# Reading an antibody Fv interface with a Slackia 4Fe-4S binding protein

The target, a 4Fe-4S binding protein from Slackia: MKTRRYAINAAACRGCGACAKACPRKAIKIDMGNAQINYDLCDTCGSCAAACKLRAISLKHGIWLN

The starting Fv: VH: EVQLVQSGAEVKKPGSSVKVSCKASGGSFRNIPISWVRQAPGQGLEWMGGILPVLGATNYAQKFQGRVTITADESTSTAYMELSSLRSEDTAVYYCARRRSERNPSIIWGQGTLVTVSS VL: NFMLTQPHSVSESPGKTVTISCTRSSGDIEYFQVYWYQQRPGSAPTTVIYRDNKRPSGVPDRFSGSIDSSSNSASLTISGLKTEDEADYYCQSSDNGQFSRVFGGGTKLTVL

Backbone model:
Amino acid sequence: MKTRRYAINAAACRGCGACAKACPRKAIKIDMGNAQINYDLCDTCGSCAAACKLRAISLKHGIWLN
Amino acid sequence: EVQLVQSGAEVKKPGSSVKVSCKASGGSFRNIPISWVRQAPGQGLEWMGGILPVLGATNYAQKFQGRVTITADESTSTAYMELSSLRSEDTAVYYCARRRSERNPSIIWGQGTLVTVSS
Amino acid sequence: NFMLTQPHSVSESPGKTVTISCTRSSGDIEYFQVYWYQQRPGSAPTTVIYRDNKRPSGVPDRFSGSIDSSSNSASLTISGLKTEDEADYYCQSSDNGQFSRVFGGGTKLTVL
């Protein structure tokens, strides 16, 4: 159970791959021109948000099972 | 469960336009991008463009920029592709395609719509 | 812009194994999901592999997908080849751009 995770705004994402390259867990791949996070691999480090020049990735608070 | 059902075959004259429809039935529509892909006789698959219905946001392949318009109608769960200034080389089967659902990324395809442009 | 290059045709005998390659010309293939489609004559494409190596329900496990980062390529492997596998096969990935899809040129598989 997690109380926060990074999420991708599909409307803002352009599929450049910078977030995938930055992810140390290799949790992100580009799928049909949009970034997708594998939450089973993600450790919530935030490297993806820092790498995204379009600011399409943000931290969301809530309760997630994954 | 979700199906993509396209409009019927069309025969068009050069210089005219065609508008093909793609209805998504049995599943969600507004948050799932839909792509249009064509295939000329004996040729491979060629992406034309796509749309995210909820926002109306579109992106078109450079080859078709200026001739293609993709729209979506949430009330009928239907996407449309209109290709203008038709030429004989636009004779093709036109497909819509999208992921099965927001959670299932497998791709489903419409049955295809043959557009014949005869001079 | 990038291209996905596939062999134009491959052939193999029933019961054998065939591998169809899909090489990405620029950008690292490992960051972009790859899909594989089967198209029989006169039919719409159907998905045999999604997200690099996953099979949709109903696709036999003799179909498999893989990624080789060192050669910047994806592969579709069909083992236990059957005559019904005779079809055109397309790989697909994406480019920098919303909703973008880039298809390989297609490979005609003949089962002799």
């Amino acid at each position: 159970m997690k109380t926060r995770r990074y999420a991708i705004n599909a409307a803002a994402c352009r599929g450049c791959g910078a977030c995938a390259k930055a992810c140390p867990r290799k949790a992100i791949k580009i799928d049909m021109g949009n970034a997708q996070i594998n939450y089973d691999l993600c450790d919530t480090c935030g490297s993806c948000a820092a790498a995204c020049k379009l600011r399409a990735i943000s931290l969301k608070h809530g309760i997630w099972l994954n | 469960e979700v199906q993509l059902v396209q409009s019927g075959a069309e025969v068009k004259k050069p210089g005219s336009s065609v508008k093909v429809s793609c209805k998504a039935s049995g599943g969600s529509f507004r948050n799932i991008p839909i792509s249009w892909v064509r295939q000329a006789p004996g040729q491979g698959l060629e992406w034309m463009g796509g749309i995210l219905p909820v926002l109306g946001a579109t992106n078109y392949a450079q080859k078709f920029q200026g001739r293609v318009t993709i729209t979506a109608d949430e009330s009928t769960s239907t996407a449309y592709m209109e290709l203008s200034s038709l030429r004989s080389e636009d004779t093709a089967v036109y497909y819509c395609a999208r992921r099965r659902s927001e959670r299932n990324p497998s791709i489903i395809w419409g049955q295809g719509t043959l557009v014949t442009v005869s001079s | 812009n990038f291209m996905l290059t596939q062999p134009h045709s491959v052939s193999e005998s029933p019961g054998k194994t065939v591998t169809i390659s899909c090489t990405r010309s620029s950008g690292d293939i490992e960051y972009f999901q790859v899909y594989w489609y089967q198209q029989r004559p006169g039919s719409a494409p159907t998905t045999v592999i999604y997200r690099d190596n996953k099979r949709p329900s109903g696709v036999p496990d003799r179909f498999s997908g893989s990624i080789d980062s060192s050669s910047n390529s994806a592969s579709l492997t069909i083992s236990g080849l059957k005559t019904e596998d005779e079809a055109d096969y397309y790989c697909q990935s994406s480019d920098n751009g919303q909703f973008s899809r880039v298809f390989g040129g297609g490979t005609k598989l003949t089962v002799l």

The site took in a target strand around Lys29, Ile30 and Asp31, the adjoining loop at Met32 and Gly33, a loop from Ala10 to Gly17, and helix residues Ala20 and Lys21. The light chain made most of the contacts. Numbering is sequential along each chain, not an antibody scheme.

Nothing was measured at the bench: all structures and effects on binding were computed. Each candidate was compared with the working design, meaning the best one so far.

## CDR-L3 and CDR-L1 against the loop and strand

Introducing light-chain Q98G was predicted to lower binding. In CDR-L3, Gln98 had hydrogen-bonded to the backbone of target Ala10, Ala11 and Cys13, and had both bonded to and rested against Arg14. Glycine has no side chain for that work, a likely cause, although this candidate could not be placed reliably on the target.

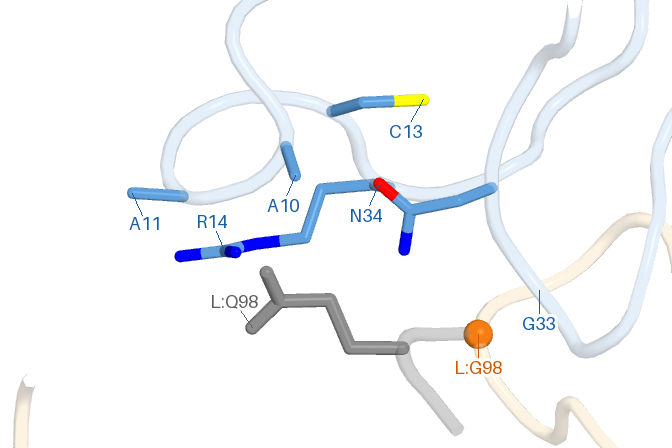
Light-chain Q98G overlaid on the earlier pose near target Ala10, Ala11, Cys13 and Arg14, with the old side chain gray, the new residue orange and target residues blue. Dashes in these pictures mark polar contacts in a single prediction; a bond that most other predictions lack is treated as absent in the text.

Light-chain Q33E left the Fv a stronger predicted binder. This CDR-L1 residue kept its backbone hydrogen bond with target Ile30 and its packing against Lys29 and Asp31, giving up Ile30 packing for a salt bridge to Lys29. That pairing may have given glutamate its edge over glutamine. The mutation entered the working design.

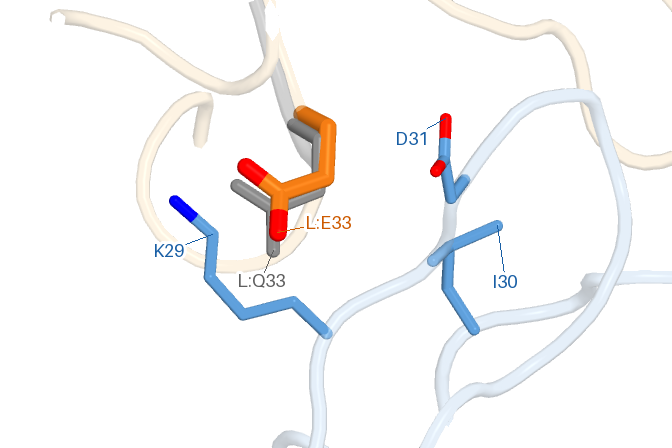
Light-chain Q33E beside target Lys29, Ile30 and Asp31.

When the Fv took on light-chain Q98S, the computed result was a loss of binding. Serine kept only the hydrogen bond to the backbone of target Cys13, dropping those to Ala10, Ala11 and Arg14. It was probably too short to span the loop, and contacts gained elsewhere did not compensate.

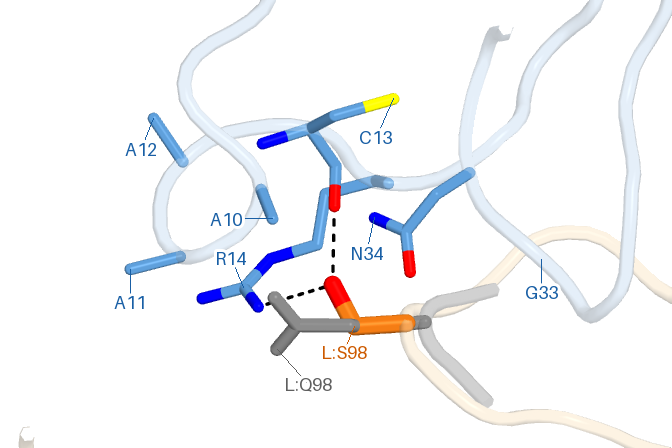
Light-chain Q98S with the target loop from Ala10 to Arg14.

## The CDR-L1 tyrosines

Introducing light-chain Y35L lowered predicted binding. Tyr35 had hydrogen-bonded to target Asp31 and lain against both Asp31 and Met32, whereas leucine only grazed Asp31. The salt bridges from light-chain Glu33 to target Lys29 and from light-chain Arg51 to target Asp31 also went, suggesting that the tyrosine helped seat its neighbours.

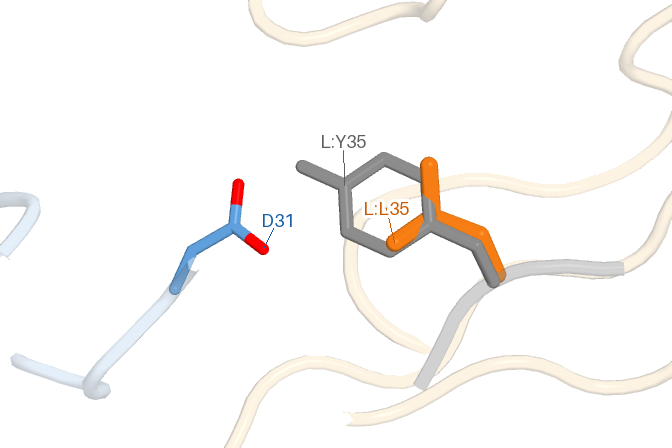
Light-chain Y35L near target Asp31, with the earlier binder overlaid on the new pose.

Light-chain Y31K made the Fv a far weaker binder in the model. Tyr31 had covered target Ala20 and Lys21 while its backbone bonded to that of Ile30. No dependable pose emerged for lysine, so lost ring packing and repulsion from target Lys21 remained possible explanations only.

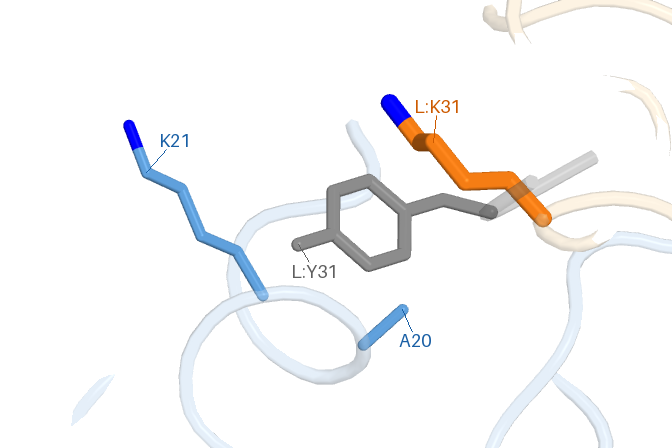
Light-chain Y31K with target Ala20 and Lys21.

With light-chain Y31T, the expected result was a loss of binding. Threonine preserved the backbone bond to target Ile30 but no longer lay against Ala20 and Lys21. A small branched side chain apparently could not replace a broad ring on the helix.

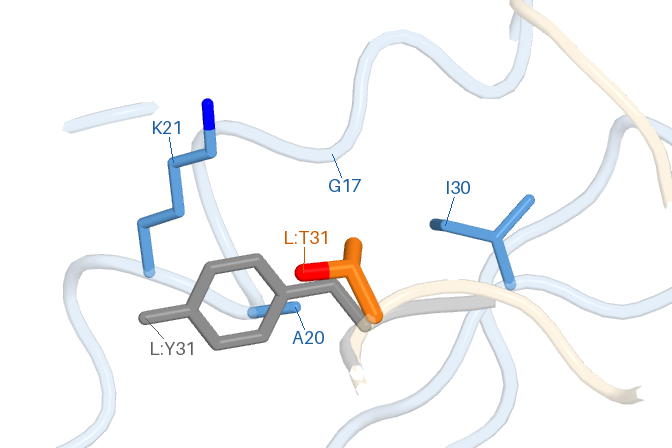
Light-chain Y31T among target Gly17, Ala20, Lys21 and Ile30.

Introducing light-chain Y35V was predicted to reduce binding. Valine held none of the tyrosine's contacts with target Asp31 and Met32, and the pose moved. Heavy-chain Arg99 gained a hydrogen bond to target Gln36, but heavy-chain Ile107 left target Met32, and light-chain Glu33 and Arg51 lost their salt bridges. The working design still carried only Q33E.

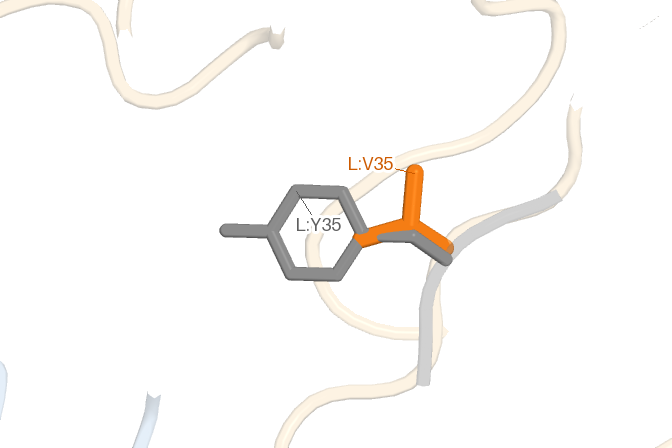
Light-chain Y35V, with the earlier binder overlaid on the new pose and no target residue near enough to draw.

## Around the target's loops and helix

Light-chain D95G left the Fv a stronger predicted binder. Aspartate and glycine alike only brushed target Gly15 and Gly33, so direct contacts did not explain the gain. Light-chain Phe32 replaced light-chain Asn96 against target Cys16, and light-chain Gln98 lost its bond to target Ala11. Glycine's backbone freedom may have let CDR-L3 settle more comfortably. D95G joined Q33E in the working design.

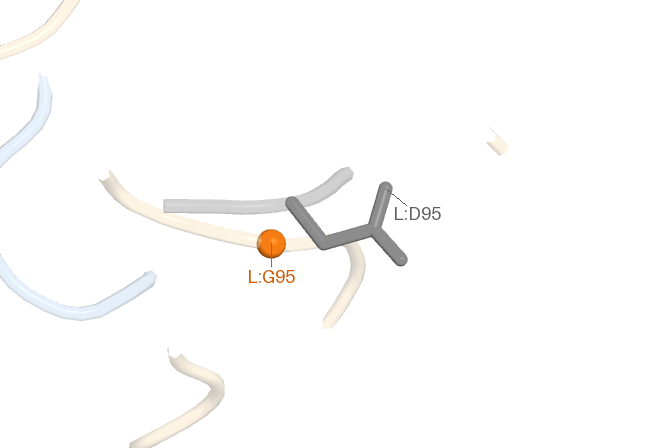
Light-chain D95G, with no target residue near enough to draw.

When the Fv took on light-chain Y31D, the modelled result was a large loss of binding. Aspartate kept contact with target Ala20, Lys21 and the Ile30 backbone, and both it and light-chain Asp28 formed salt bridges to Lys21. However, light-chain Glu33 lost its bridge and sat near the like charge of target Asp31, while some packing on target Cys16 and Met32 disappeared. Charge pairing seemed a poor substitute for the ring.

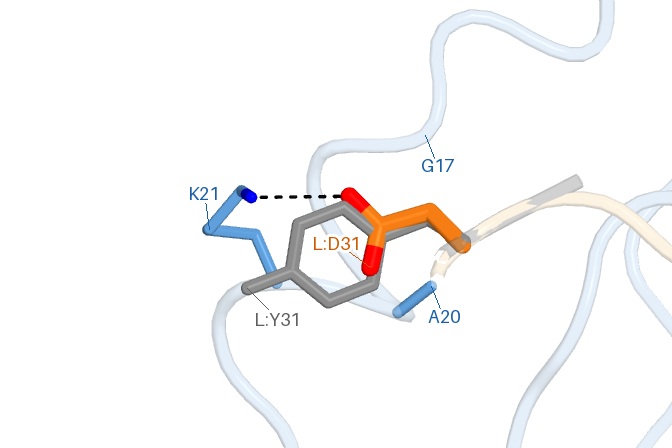
Light-chain Y31D with target Gly17, Ala20 and Lys21.

Introducing light-chain Y35V, now alongside Gly95, sharply lowered predicted binding. Valine again found no lasting contact where tyrosine had engaged target Asp31 and Met32. The light-chain Glu33 and Arg51 salt bridges broke, and light-chain Gln92 came off target Met32. Extra contacts from light-chain Gln98 did not make up the difference.

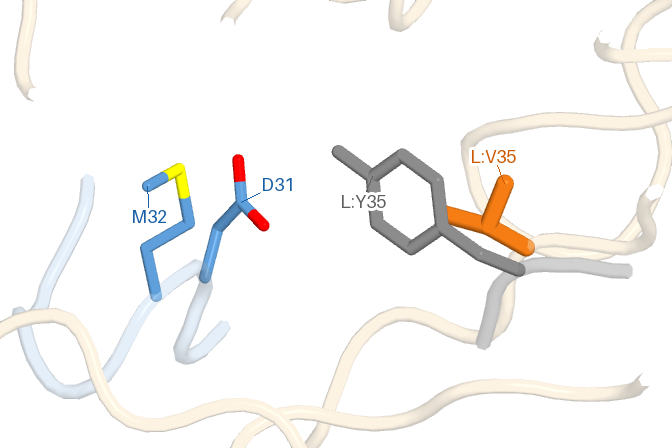
Light-chain Y35V with target Asp31 and Met32.

Light-chain G95N made the Fv a weaker computed binder. Asparagine only skimmed target Arg14 as well as Gly15 and Gly33. Contacts with target Ala11 returned, but light-chain Phe32 left target Cys16 and light-chain Gln92 left target Met32. Since both asparagine and aspartate trailed glycine, loop shape looked a likelier explanation than charge.

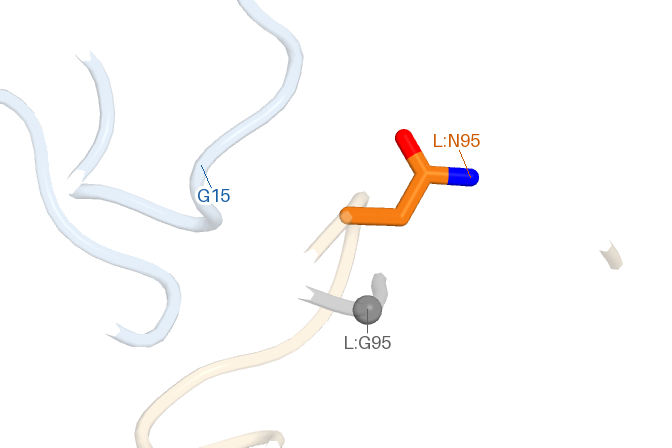
Light-chain G95N near target Gly15.

## Along the target from Lys29 to Gly33

With light-chain R101N, the predicted result was a loss of binding. Arg101 in CDR-L3 had packed against target Met32, which the shorter asparagine hardly reached. The backbone bond between light-chain Phe99 and Met32 went too. Arginine's long aliphatic stem can serve as a packing surface, and probably did here.

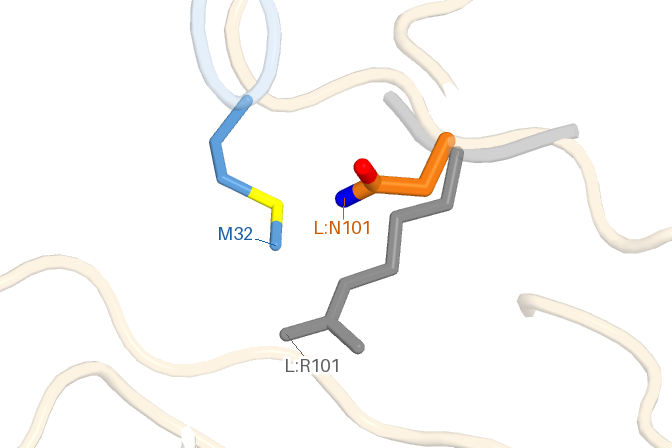
Light-chain R101N beside target Met32.

Introducing light-chain E33D lowered modelled binding. Aspartate retained the salt bridge to target Lys29, the packing and the Ile30 backbone bond, but its carboxylate sat close to target Asp31, which lost its bridge to light-chain Arg51. Shortening the side chain plausibly put the same charge in a more repulsive spot.

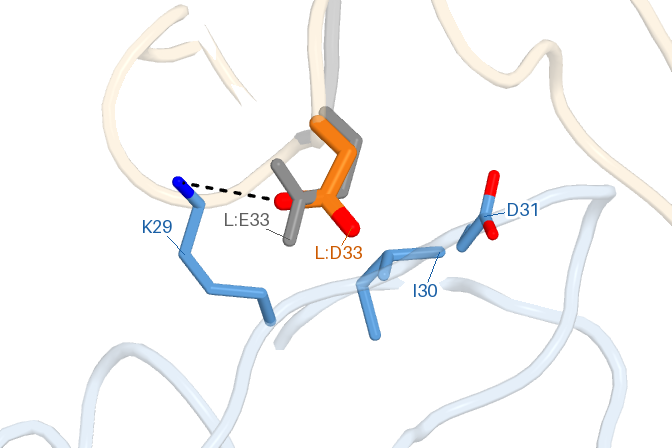
Light-chain E33D with target Lys29, Ile30 and Asp31.

Light-chain S94T left the Fv a weaker predicted binder. Threonine kept serine's contact with target Met32 and its hydrogen bond to the Gly33 backbone, and added packing against Ile30 and Asp31. Yet light-chain Tyr35 and Gln92 both came off Met32, so the extra methyl may have crowded the residues around the methionine.

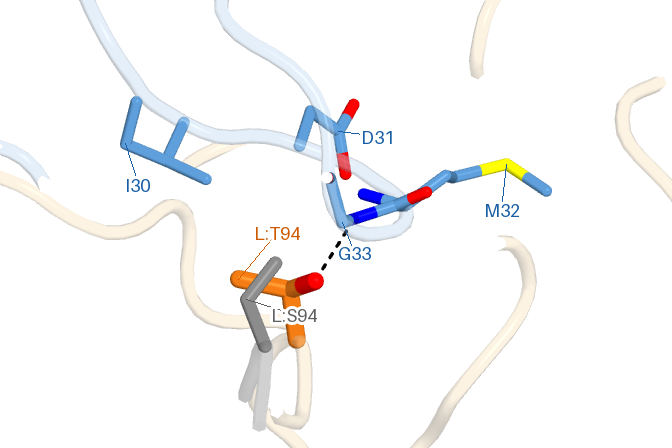
Light-chain S94T with target Ile30, Asp31, Met32 and Gly33.

When the Fv took on light-chain Y35R, computed binding fell. Arginine made a salt bridge to target Asp31 but gave up the tyrosine's packing on Asp31 and Met32. Light-chain Arg51 and Glu33 lost their own bridges, although heavy-chain Arg99 reached target Met32 and Gln36. The new ion pair appeared merely to displace an existing one.

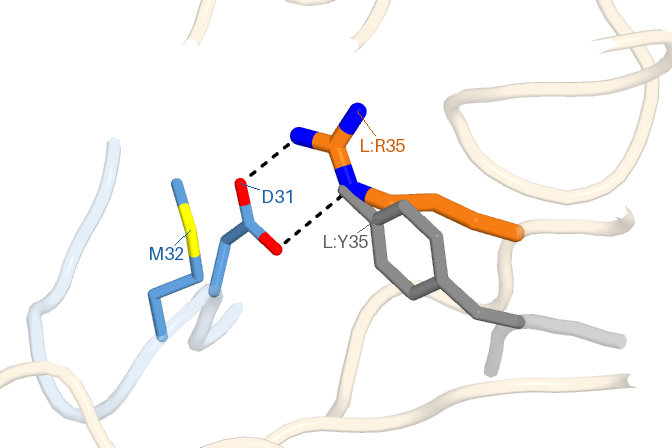
Light-chain Y35R beside target Asp31 and Met32.

## CDR-L1 and CDR-H3 beside the helix and strands

Introducing light-chain Y31P was predicted to lower binding greatly. Proline kept the backbone bond with target Ile30 and contact with Lys21, but lost Ala20. Light-chain Asp28 gained a bridge to Lys21, while light-chain Glu33 lost its bridge and packing around target Met32 thinned. As with the other replacements here, the missing aromatic ring was a likely cause.

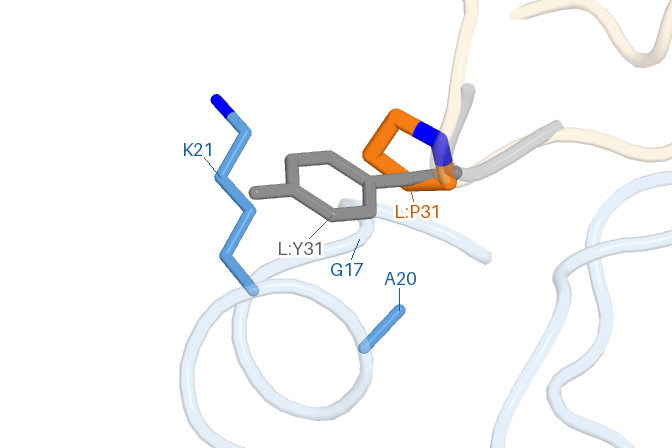
Light-chain Y31P with target Gly17, Ala20 and Lys21.

Heavy-chain P105Y left the Fv about as good a binder in the model. Proline at this CDR-H3 position had only glancing contact with target Asp31, and tyrosine merely brushed Asp31 and Gln36. The ring seemed to find little to engage, and the mutation was not carried forward.

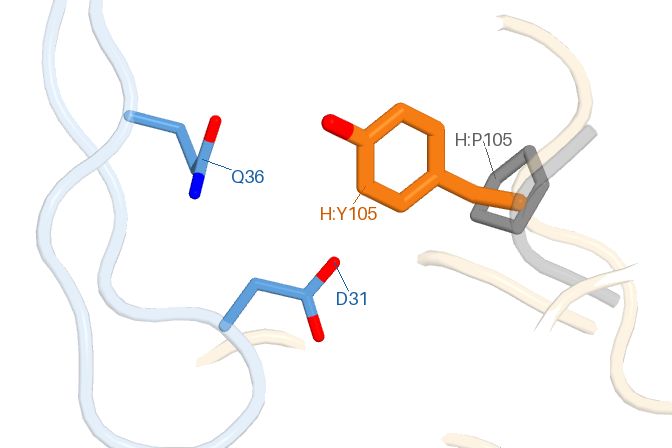
Heavy-chain P105Y near target Asp31 and Gln36.

With light-chain E33F, the predicted result was an improvement in binding. Phenylalanine gave up the salt bridge to target Lys29 but kept the packing on Lys29 and Asp31 and the Ile30 backbone bond. Light-chain Gln98 regained packing on target Arg14, while light-chain Phe32 left target Cys16. A neutral ring may have suited a spot between opposite charges, covering both side chains without repelling the aspartate. Phe33 replaced Glu33 in the working design.

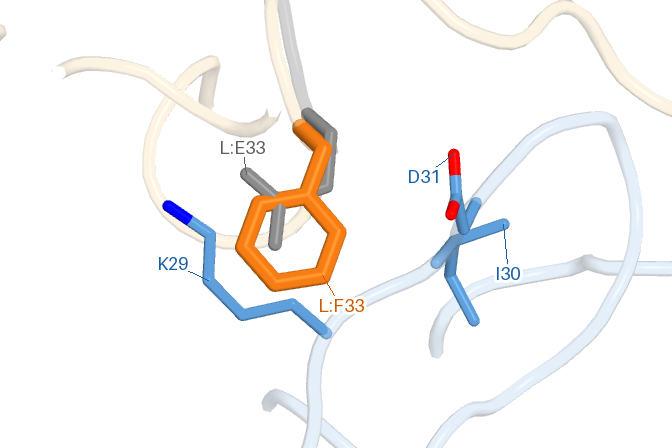
Light-chain E33F with target Lys29, Ile30 and Asp31.

## The whole interface

The best design overall: VH: EVQLVQSGAEVKKPGSSVKVSCKASGGSFRNIPISWVRQAPGQGLEWMGGILPVLGATNYAQKFQGRVTITADESTSTAYMELSSLRSEDTAVYYCARRRSERNPSIIWGQGTLVTVSS VL: NFMLTQPHSVSESPGKTVTISCTRSSGDIEYFFVYWYQQRPGSAPTTVIYRDNKRPSGVPDRFSGSIDSSSNSASLTISGLKTEDEADYYCQSSGNGQFSRVFGGGTKLTVL

It differed from the start by light-chain Q33F and D95G. Its predicted binding was far better, and its interface was modelled with confidence.

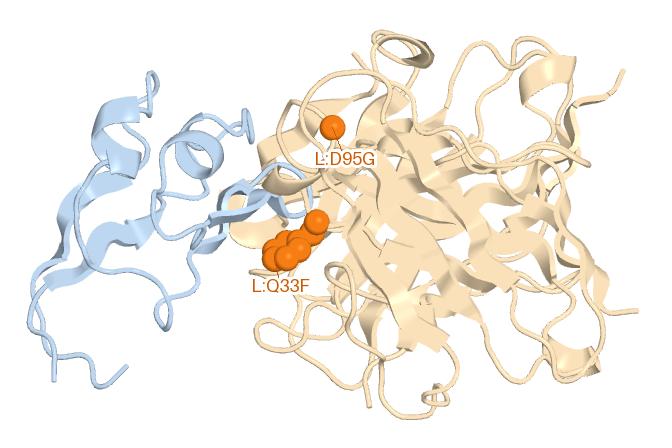
The whole final complex, with the target pale blue, the binder pale orange and the side chains that differ from the start as orange spheres.

The predictions favored an aromatic CDR-L1: light-chain Tyr31 on target Ala20 and Lys21, light-chain Phe33 across target Lys29 and Asp31, and light-chain Tyr35 bonding to target Asp31 while touching Met32. Light-chain Arg51 and Asp52 supplied the charge partners for target Asp31 and Lys29, respectively.

In CDR-L3, they favored a long polar Gln98 for the target's Ala10 to Arg14 loop, glycine at 95, and a small Ser94 with a long Arg101 around target Met32. They argued against replacing either CDR-L1 tyrosine with a non-aromatic residue, even to gain a salt bridge, and against a short acid beside target Asp31, shorter side chains at light-chain 98 or 101, and added bulk at light-chain 94.